Designing a minibinder against ribosomal protein bS20

The target is small ribosomal subunit protein bS20 from Candidatus Dojkabacteria bacterium.

Target sequence: MPNLKTSIKDLRQSKKRREYNRARRSSLRNAEHDMRKYIREEDQAAAEKSLPRLYKVIDKAAKTGVIKIQTAARKKSRLSRKVNSLSAPDVKASKKTS

Starting binder sequence: SMDYAWYMVGIMEDALEDLAREKRSPGGVRAVARLIAAYRAALKSDSPAARRRRVRLGRRVLRTLRRVRGDPDSIVDVRDGLQQVLAAQ

Co-folded model of the target and the binder:
């Protein structure tokens, strides 16, 4: 008579999935918080050093279905633009367009 | 601290920009955006009055957000981000 036990297992798995997603979203927000702090402090070296790790966090969240692919793309685009704005415009223009 | 809240509000503002682009709840999104802007302005002071104003504004954001339709990722970022900020107060 596994029907009641199956229903209880389904509820526990659904709760575990929600807790996993909440933890992953919170980790993503904390990583974004740290990057925004580097950007506001104009610490270009720290921002550029941390950006690959933040991309990995964002991409993993999309790969595991925690956020949509479009959400991940928008987050990466905004962060890249903010980090690039820390560079001098003439240096950025001369290096980037090729 | 108020630095923590300042950066978390930035995440919420980006999420609100995404919700506004969707145009599923434009009036609700504008209402939440105005409340979040008032919340950010209230971060400029650490007075007890400013702290009480932030609590009231945060409760209004959470209530108003219930009416907003749109991308669940963006809605969660506003709701959970604000709840984290309020809990850290």
């Amino acid at each position: 008579m596994p029907n009641l036990k199956t229903s209880i297992k389904d509820l526990r798995q659904s709760k575990k999935r929600r807790e996993y997603n909440r933890a992953r979203r919170s980790s993503l927000r904390n990583a974004e918080h740290d990057m925004r702090k580097y950007i506001r402090e104009e610490d270009q070296a720290a921002a550029e050093k941390s950006l690959p790790r933040l991309y990995k966090v964002i991409d993993k969240a999309a790969k595991t279905g925690v956020i949509k692919i479009q959400t991940a793309a928008r987050k990466k685009s905004r962060l890249s633009r903010k980090v690039n704005s820390l560079s001098a415009p003439d240096v950025k223009a001369s290096k980037k367009t090729s | 601290s108020m630095d923590y809240a300042w950066y978390m509000v930035g995440i919420m503002e980006d999420a609100l920009e995404d919700l506004a682009r969707e145009k599923r709840s434009p009036g609700g999104v504008r209402a939440v955006a105005r409340l979040i802007a008032a919340y950010r302005a209230a971060l400029k002071s650490d007075s007890p009055a400013a702290r009480r104003r932030r609590v009231r504004l945060g409760r209004r954001v959470l209530r108003t957000l219930r009416r907003v339709r749109g991308d669940p990722d963006s809605i969660v970022d506003v709701r959970d981000g604000l709840q984290q900020v309020l809990a850290a107060q």

Every structure and binding outcome described here is computed rather than measured.

Against the starting design, V76D in the binder's fourth helix likely loses heavily on binding. V76 rests against target R25, and the variant cannot be placed reliably on the target. Although an acid might seem to suit arginine, this spot may need a nonpolar surface.

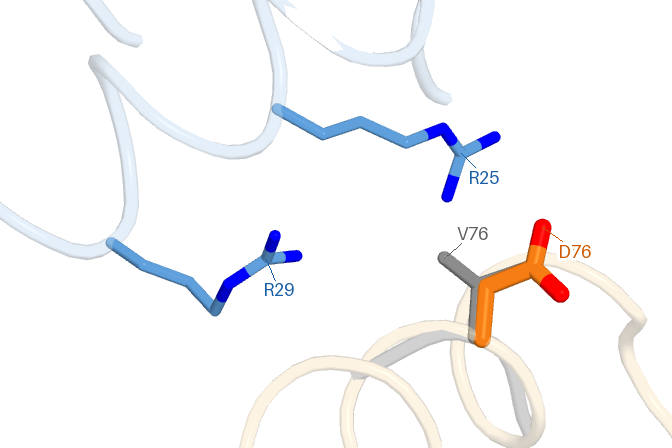
V76D laid onto the earlier pose near target R25 and R29, with the old side chain gray, the new one orange and target residues blue. Only one of the repeated predictions is pictured each time, with dashes for its possible hydrogen bonds; the description keeps to bonds found in a majority of the models.

When D18A and G81P are introduced together, predicted binding is greatly weakened, and no dependable pose emerges. Binder D18, in the first helix, forms salt bridges with target R74 and R78, which alanine cannot do. G81 only grazes target R29, but proline could distort the fourth helix, so either replacement may be responsible.

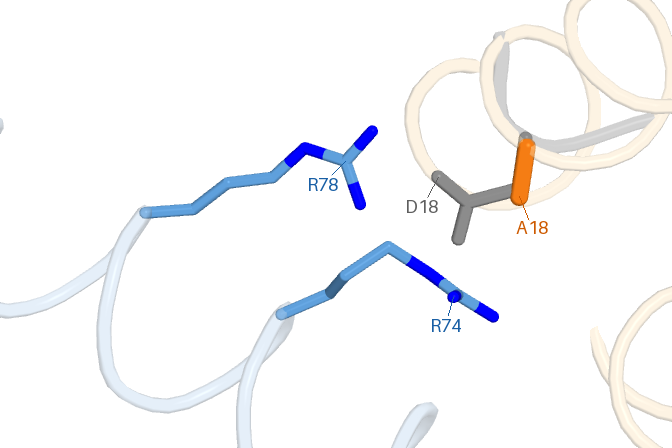
D18A laid onto the earlier pose near target R74 and R78.

For E17T with D18Q, the computed outcome is strongly negative, again with an uncertain pose. Binder E17 pairs with target R78, and D18 with both R74 and R78. Neutralizing the two acids probably leaves these arginines short of partners.

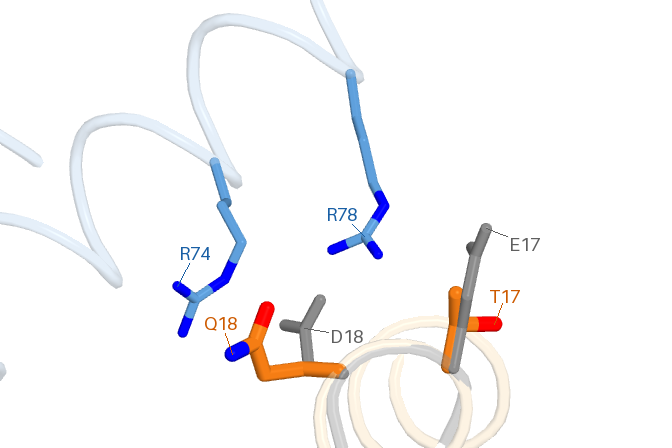
D18Q and E17T laid onto the earlier pose near target R74 and R78.

Combining Y7N and D77L is predicted to destabilize the complex severely, leaving the pose unresolved. In the binder's first helix, Y7 lies against target H33, R36, K37 and R40, while D77 in the fourth forms salt bridges with target R29 and K75. Asparagine offers less surface and leucine no charge, and their effects cannot be separated.

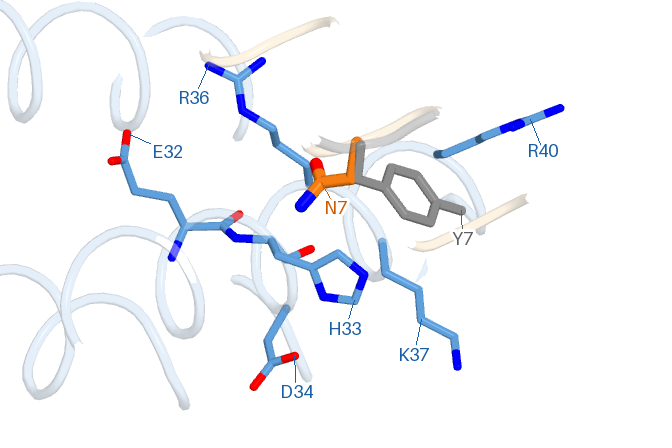
Y7N laid onto the earlier pose near target H33, R36, K37 and R40.

After Y7D, D14N and D18E, modelled binding is far worse than that of the starting design, with no trustworthy pose. The binder gives up the Y7 ring, the D14 charge that pairs with target R36, and the shorter reach of D18 toward target R74 and R78. The trial does not show which matters most.

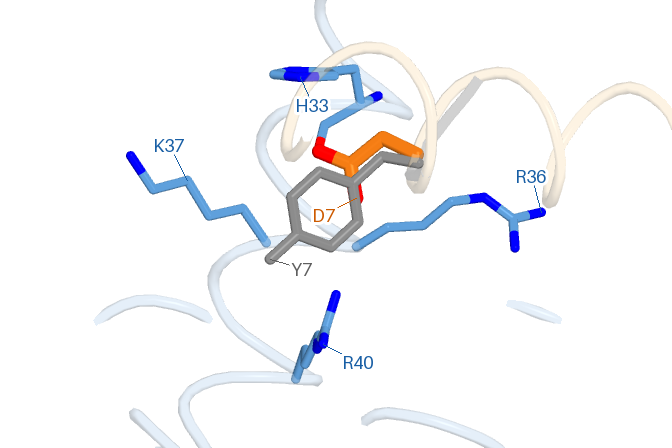
Y7D laid onto the earlier pose near target H33, R36, K37 and R40.

With G10L present, the binder's hold is expected to loosen. G10, in the first helix, only brushes target R36, whereas leucine meets target E32 and the binder sits in a different pose. The nonpolar bulk may fit poorly into the original arrangement.

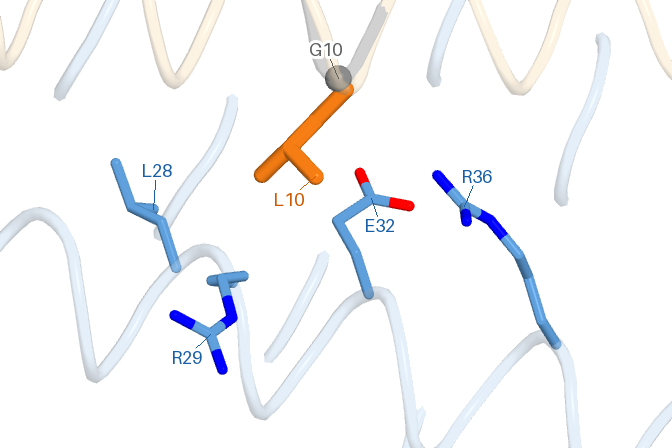
G10L near target E32 and R36, with the old binder laid onto the new pose.

Against the starting design, K23G with Q84A likely wins on binding. Binder loop position 23 has no lasting target contact before or after, and A84 gives up the glutamine's hydrogen bonds to target S26 and R29. Elsewhere, binder D80 takes over from D77 in pairing with R29, binder D73 gains a salt bridge with target K68, and binder R21 is no longer close to the like-charged target R74. These shifts may explain the gain, though neither replacement can be credited alone. Both carry forward into the best design so far.

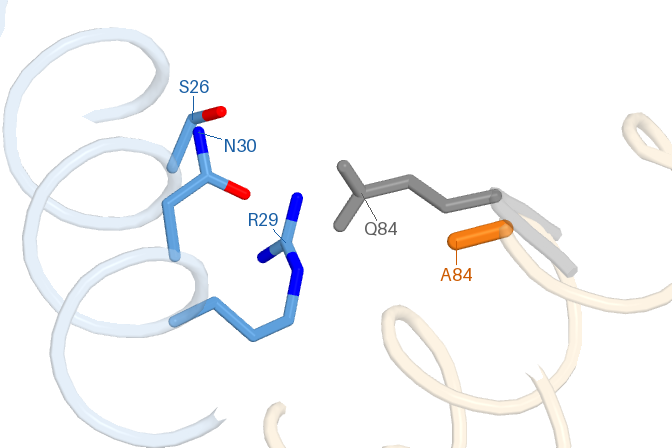
Q84A near target S26, R29 and N30.

Introducing I11L and R21H into the best design so far weakens predicted binding. In the binder's first helix, L11 touches target R29, E32 and R36 just as isoleucine does, and H21 removes a positive charge from beside target R78. These contacts do not explain the loss.

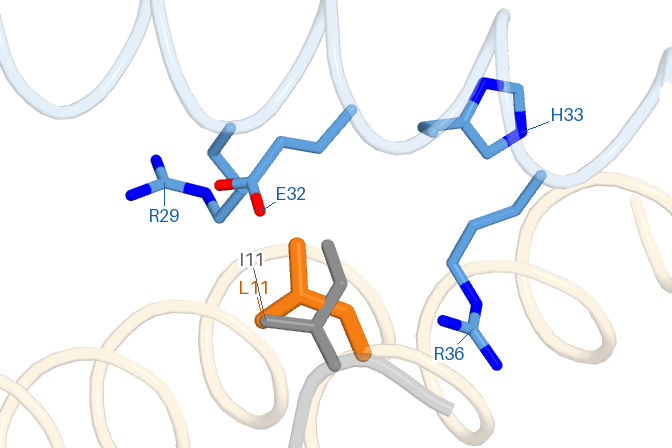
I11L near target R29, E32, H33 and R36.

The computed outcome of Y4F is negative for binding. Y4, early in the binder's first helix, sits against target H33, while phenylalanine hardly reaches it. The hydroxyl may help keep the ring seated.

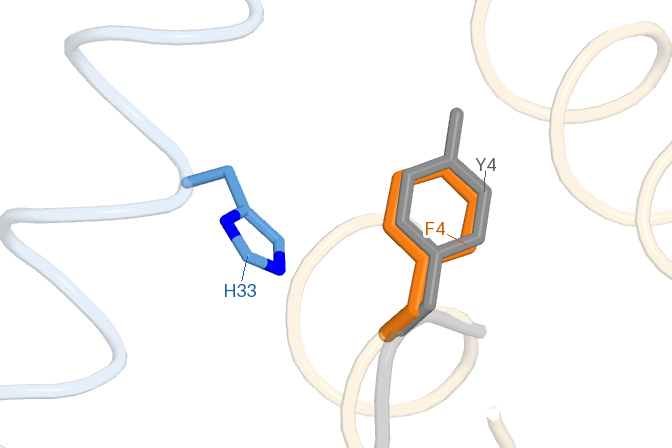
Y4F beside target H33.

Together, Y7L and I11E are predicted to destabilize the complex substantially. Binder L7 keeps contact with target H33 and K37 but loses R36 and R40, and binder E11 keeps only R36, losing R29 and E32. Binder D14 gains a backbone hydrogen bond to target R78, but the salt bridge from binder D80 to R29 disappears. The thinner contact along the first helix is a plausible cause.

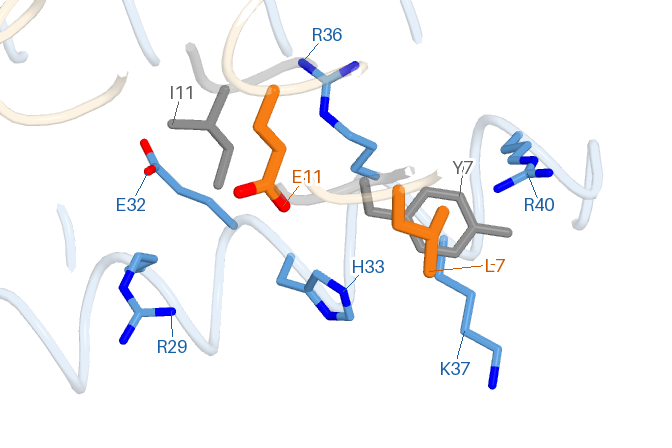
Y7L and I11E near target R29, E32, H33, R36, K37 and R40.

After G70K, modelled binding is far worse than that of the best design so far. Neither residue at this binder loop position makes steady target contact, yet neighboring D71 loses its salt bridge with target K68, and D73 loses those with target R25 and K68. Lysine may reshape the loop or offset its negative charge.

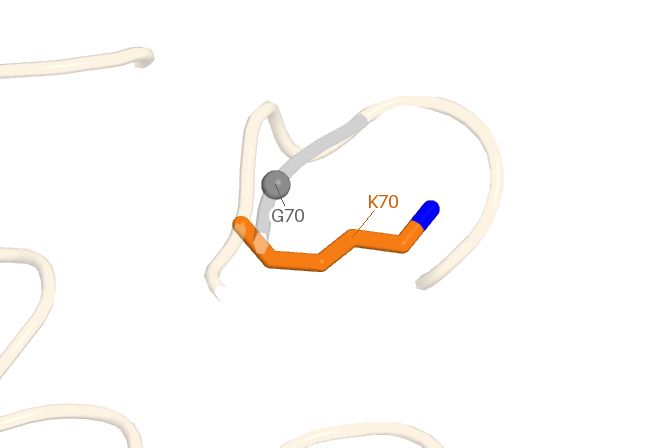
G70K, with no target residue close enough to be drawn.

With Y4I, E17P and P72V present, the binder's hold is expected to loosen sharply, and its placement becomes uncertain. The binder loses the ring against target H33, the acid paired with target R78, and a fourth-helix proline that skims target K68. The new proline could also kink the first helix, so no single cause stands out.

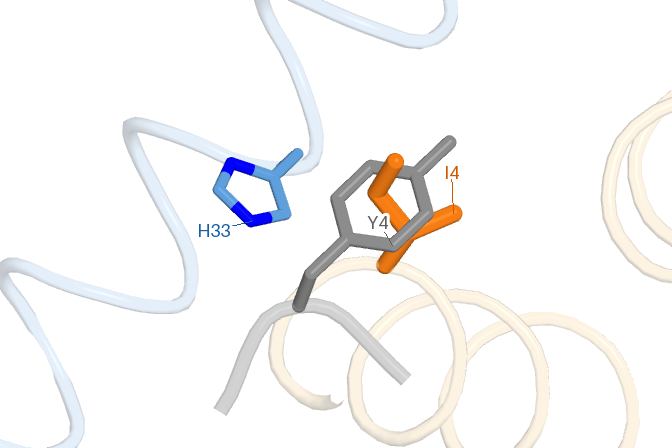
Y4I laid onto the earlier pose beside target H33.

Against the best design so far, Y7D alone likely wins on binding. Where tyrosine lies across target H33, R36, K37 and R40, aspartate still touches H33 and R36, hydrogen bonds to H33 and forms a salt bridge with R40. Binder D3 also pairs with R40, although binder W6 loses contact there and binder D14 trades its salt bridge with target R78 for a backbone hydrogen bond. An acid appears to suit this basic patch, and Y7D carries forward. Its earlier loss alongside D14N and D18E may reflect those replacements or the different background.

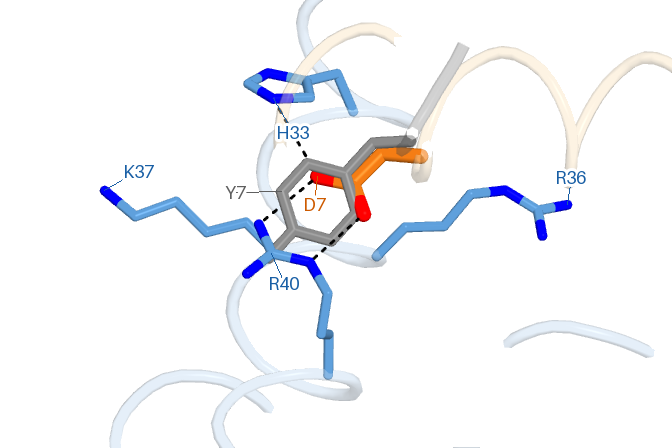
Y7D near target H33, R36, K37 and R40.

When I11E and E17H are introduced, predicted binding is greatly weakened. Binder I11 touches target E32 and R36, whereas E11 loses R36 and sets its negative charge against E32. Binder H17 keeps only slight contact with target R78 in place of a salt bridge. Binder D14 gains a pairing with target K82 but loses its backbone hydrogen bond to R78. Both the repulsion and the lost bridge could contribute.

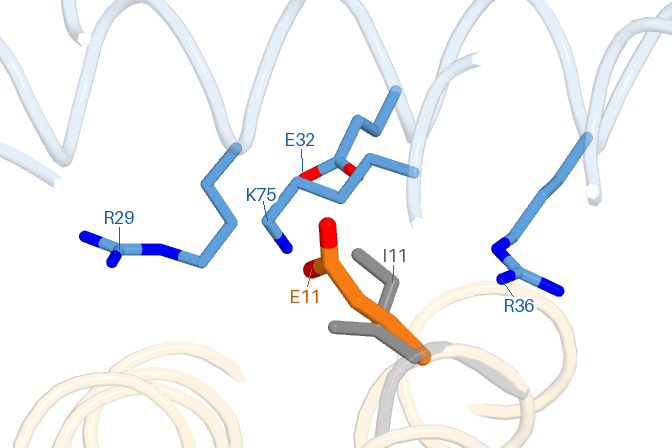
I11E near target R29, E32, R36 and K75.

For A41R, the computed outcome is about flat, and it is not kept. This position in the binder's second helix has no steady target contact with either side chain. A salt bridge between binder D77 and target R25 disappears at little apparent cost.

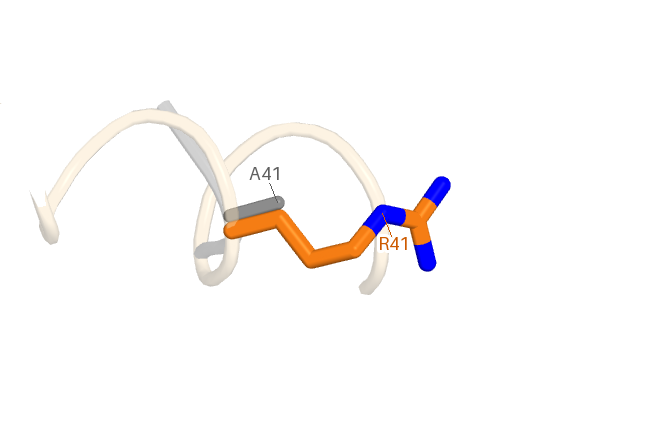
A41R, with no target residue close enough to be drawn.

S74P is predicted to leave the complex essentially unchanged, and it is not kept. Neither serine nor proline, near the start of the binder's fourth helix, makes lasting target contact. Binder D73 loses its bridge to target K68 and binder R21 approaches target R74, with no clear net effect.

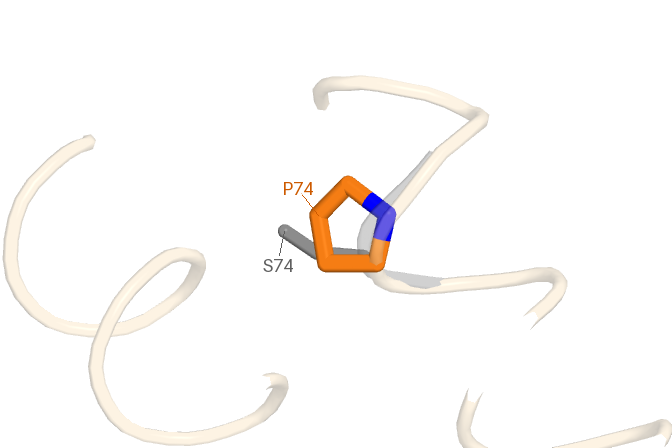
S74P, with no target residue close enough to be drawn.

After M8L, G10E and L86E, modelled binding is better than that of the best design so far, and all three carry forward. Binder E10 rests against target R36 and forms a salt bridge with target K82, which suggests why it might suit a position where leucine does not. L8 gives up the methionine's contact with target R29, and position 86 in the fourth helix stays clear of the target. Binder D3 gains a bridge to target K37 and W6 returns to target R40, while binder D7 loses its R40 bridge and I11 leaves target E32. E10 is a plausible contributor, but it is not tested alone.

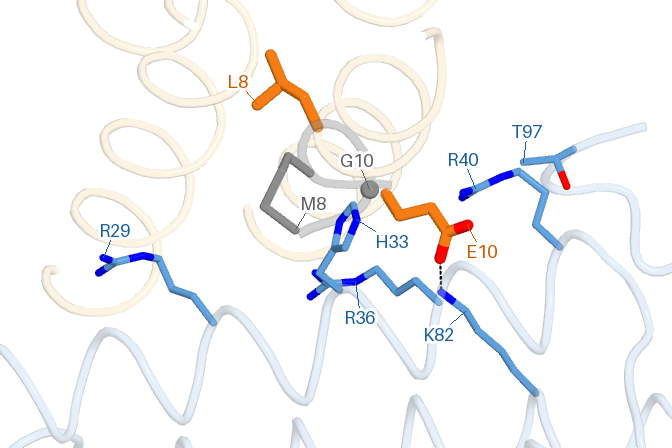
G10E and M8L near target R29, R36 and K82.

With Y4H, D18Y and D80E present, the binder's hold is expected to loosen. Binder H4 still meets target H33, and binder E80 keeps the salt bridge with target R29 while shifting its other contact from R29 to R25. Binder Y18 touches target R74 but loses the bridges to R74 and R78. That loss is the likeliest cause, even though binder R21 no longer sits near those like charges.

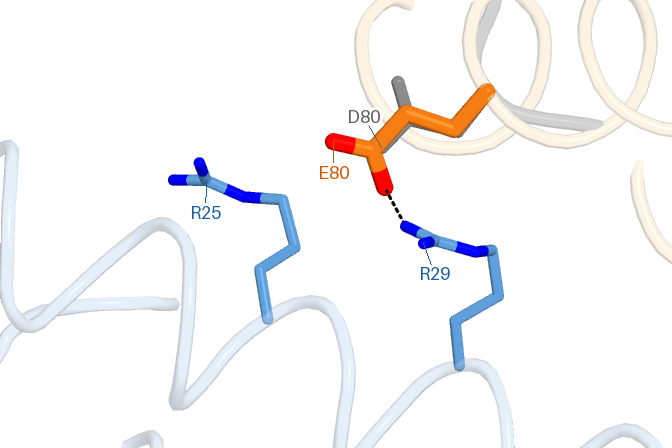
D80E near target R25 and R29.

The best design overall carries Y7D, M8L, G10E, K23G, Q84A and L86E. It is predicted to bind far better than the starting design, and its interface is modelled with confidence.

Final binder sequence: SMDYAWDLVEIMEDALEDLAREGRSPGGVRAVARLIAAYRAALKSDSPAARRRRVRLGRRVLRTLRRVRGDPDSIVDVRDGLQAVEAAQ

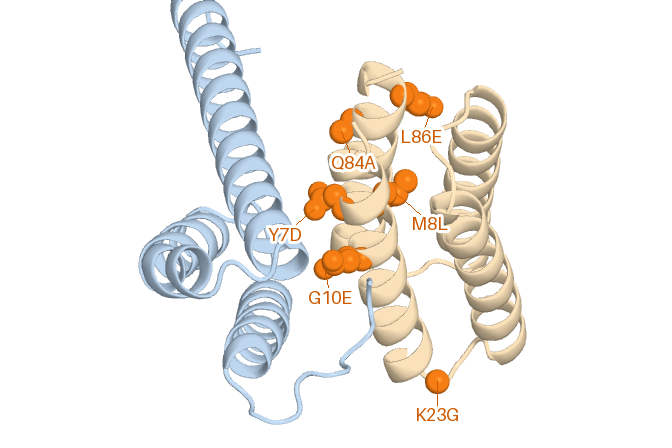
The final complex, with the target pale blue, the binder pale orange and side chains that differ from the start as orange spheres.

The predictions favor a binder that meets this basic target with well-placed acids. Along the binder's first helix, D3 pairs with target K37 and R40, D7 with R36, E10 with K82, D14 and E17 with R78, and D18 with R74 and R78. From the binder's fourth helix and the loop before it, D71 and D73 pair with target K68, D77 with K75, and D80 with R29. Among these acids, the predictions favor keeping binder Y4 against target H33, I11 against R36 and V76 against R25.

They disfavor an acid at binder position 76, phenylalanine at 4, leucine at 10 and lysine at 70. Every variant that replaces binder I11, E17 or D18 is also predicted to bind worse, although each includes other replacements, so the case for keeping those residues is less direct.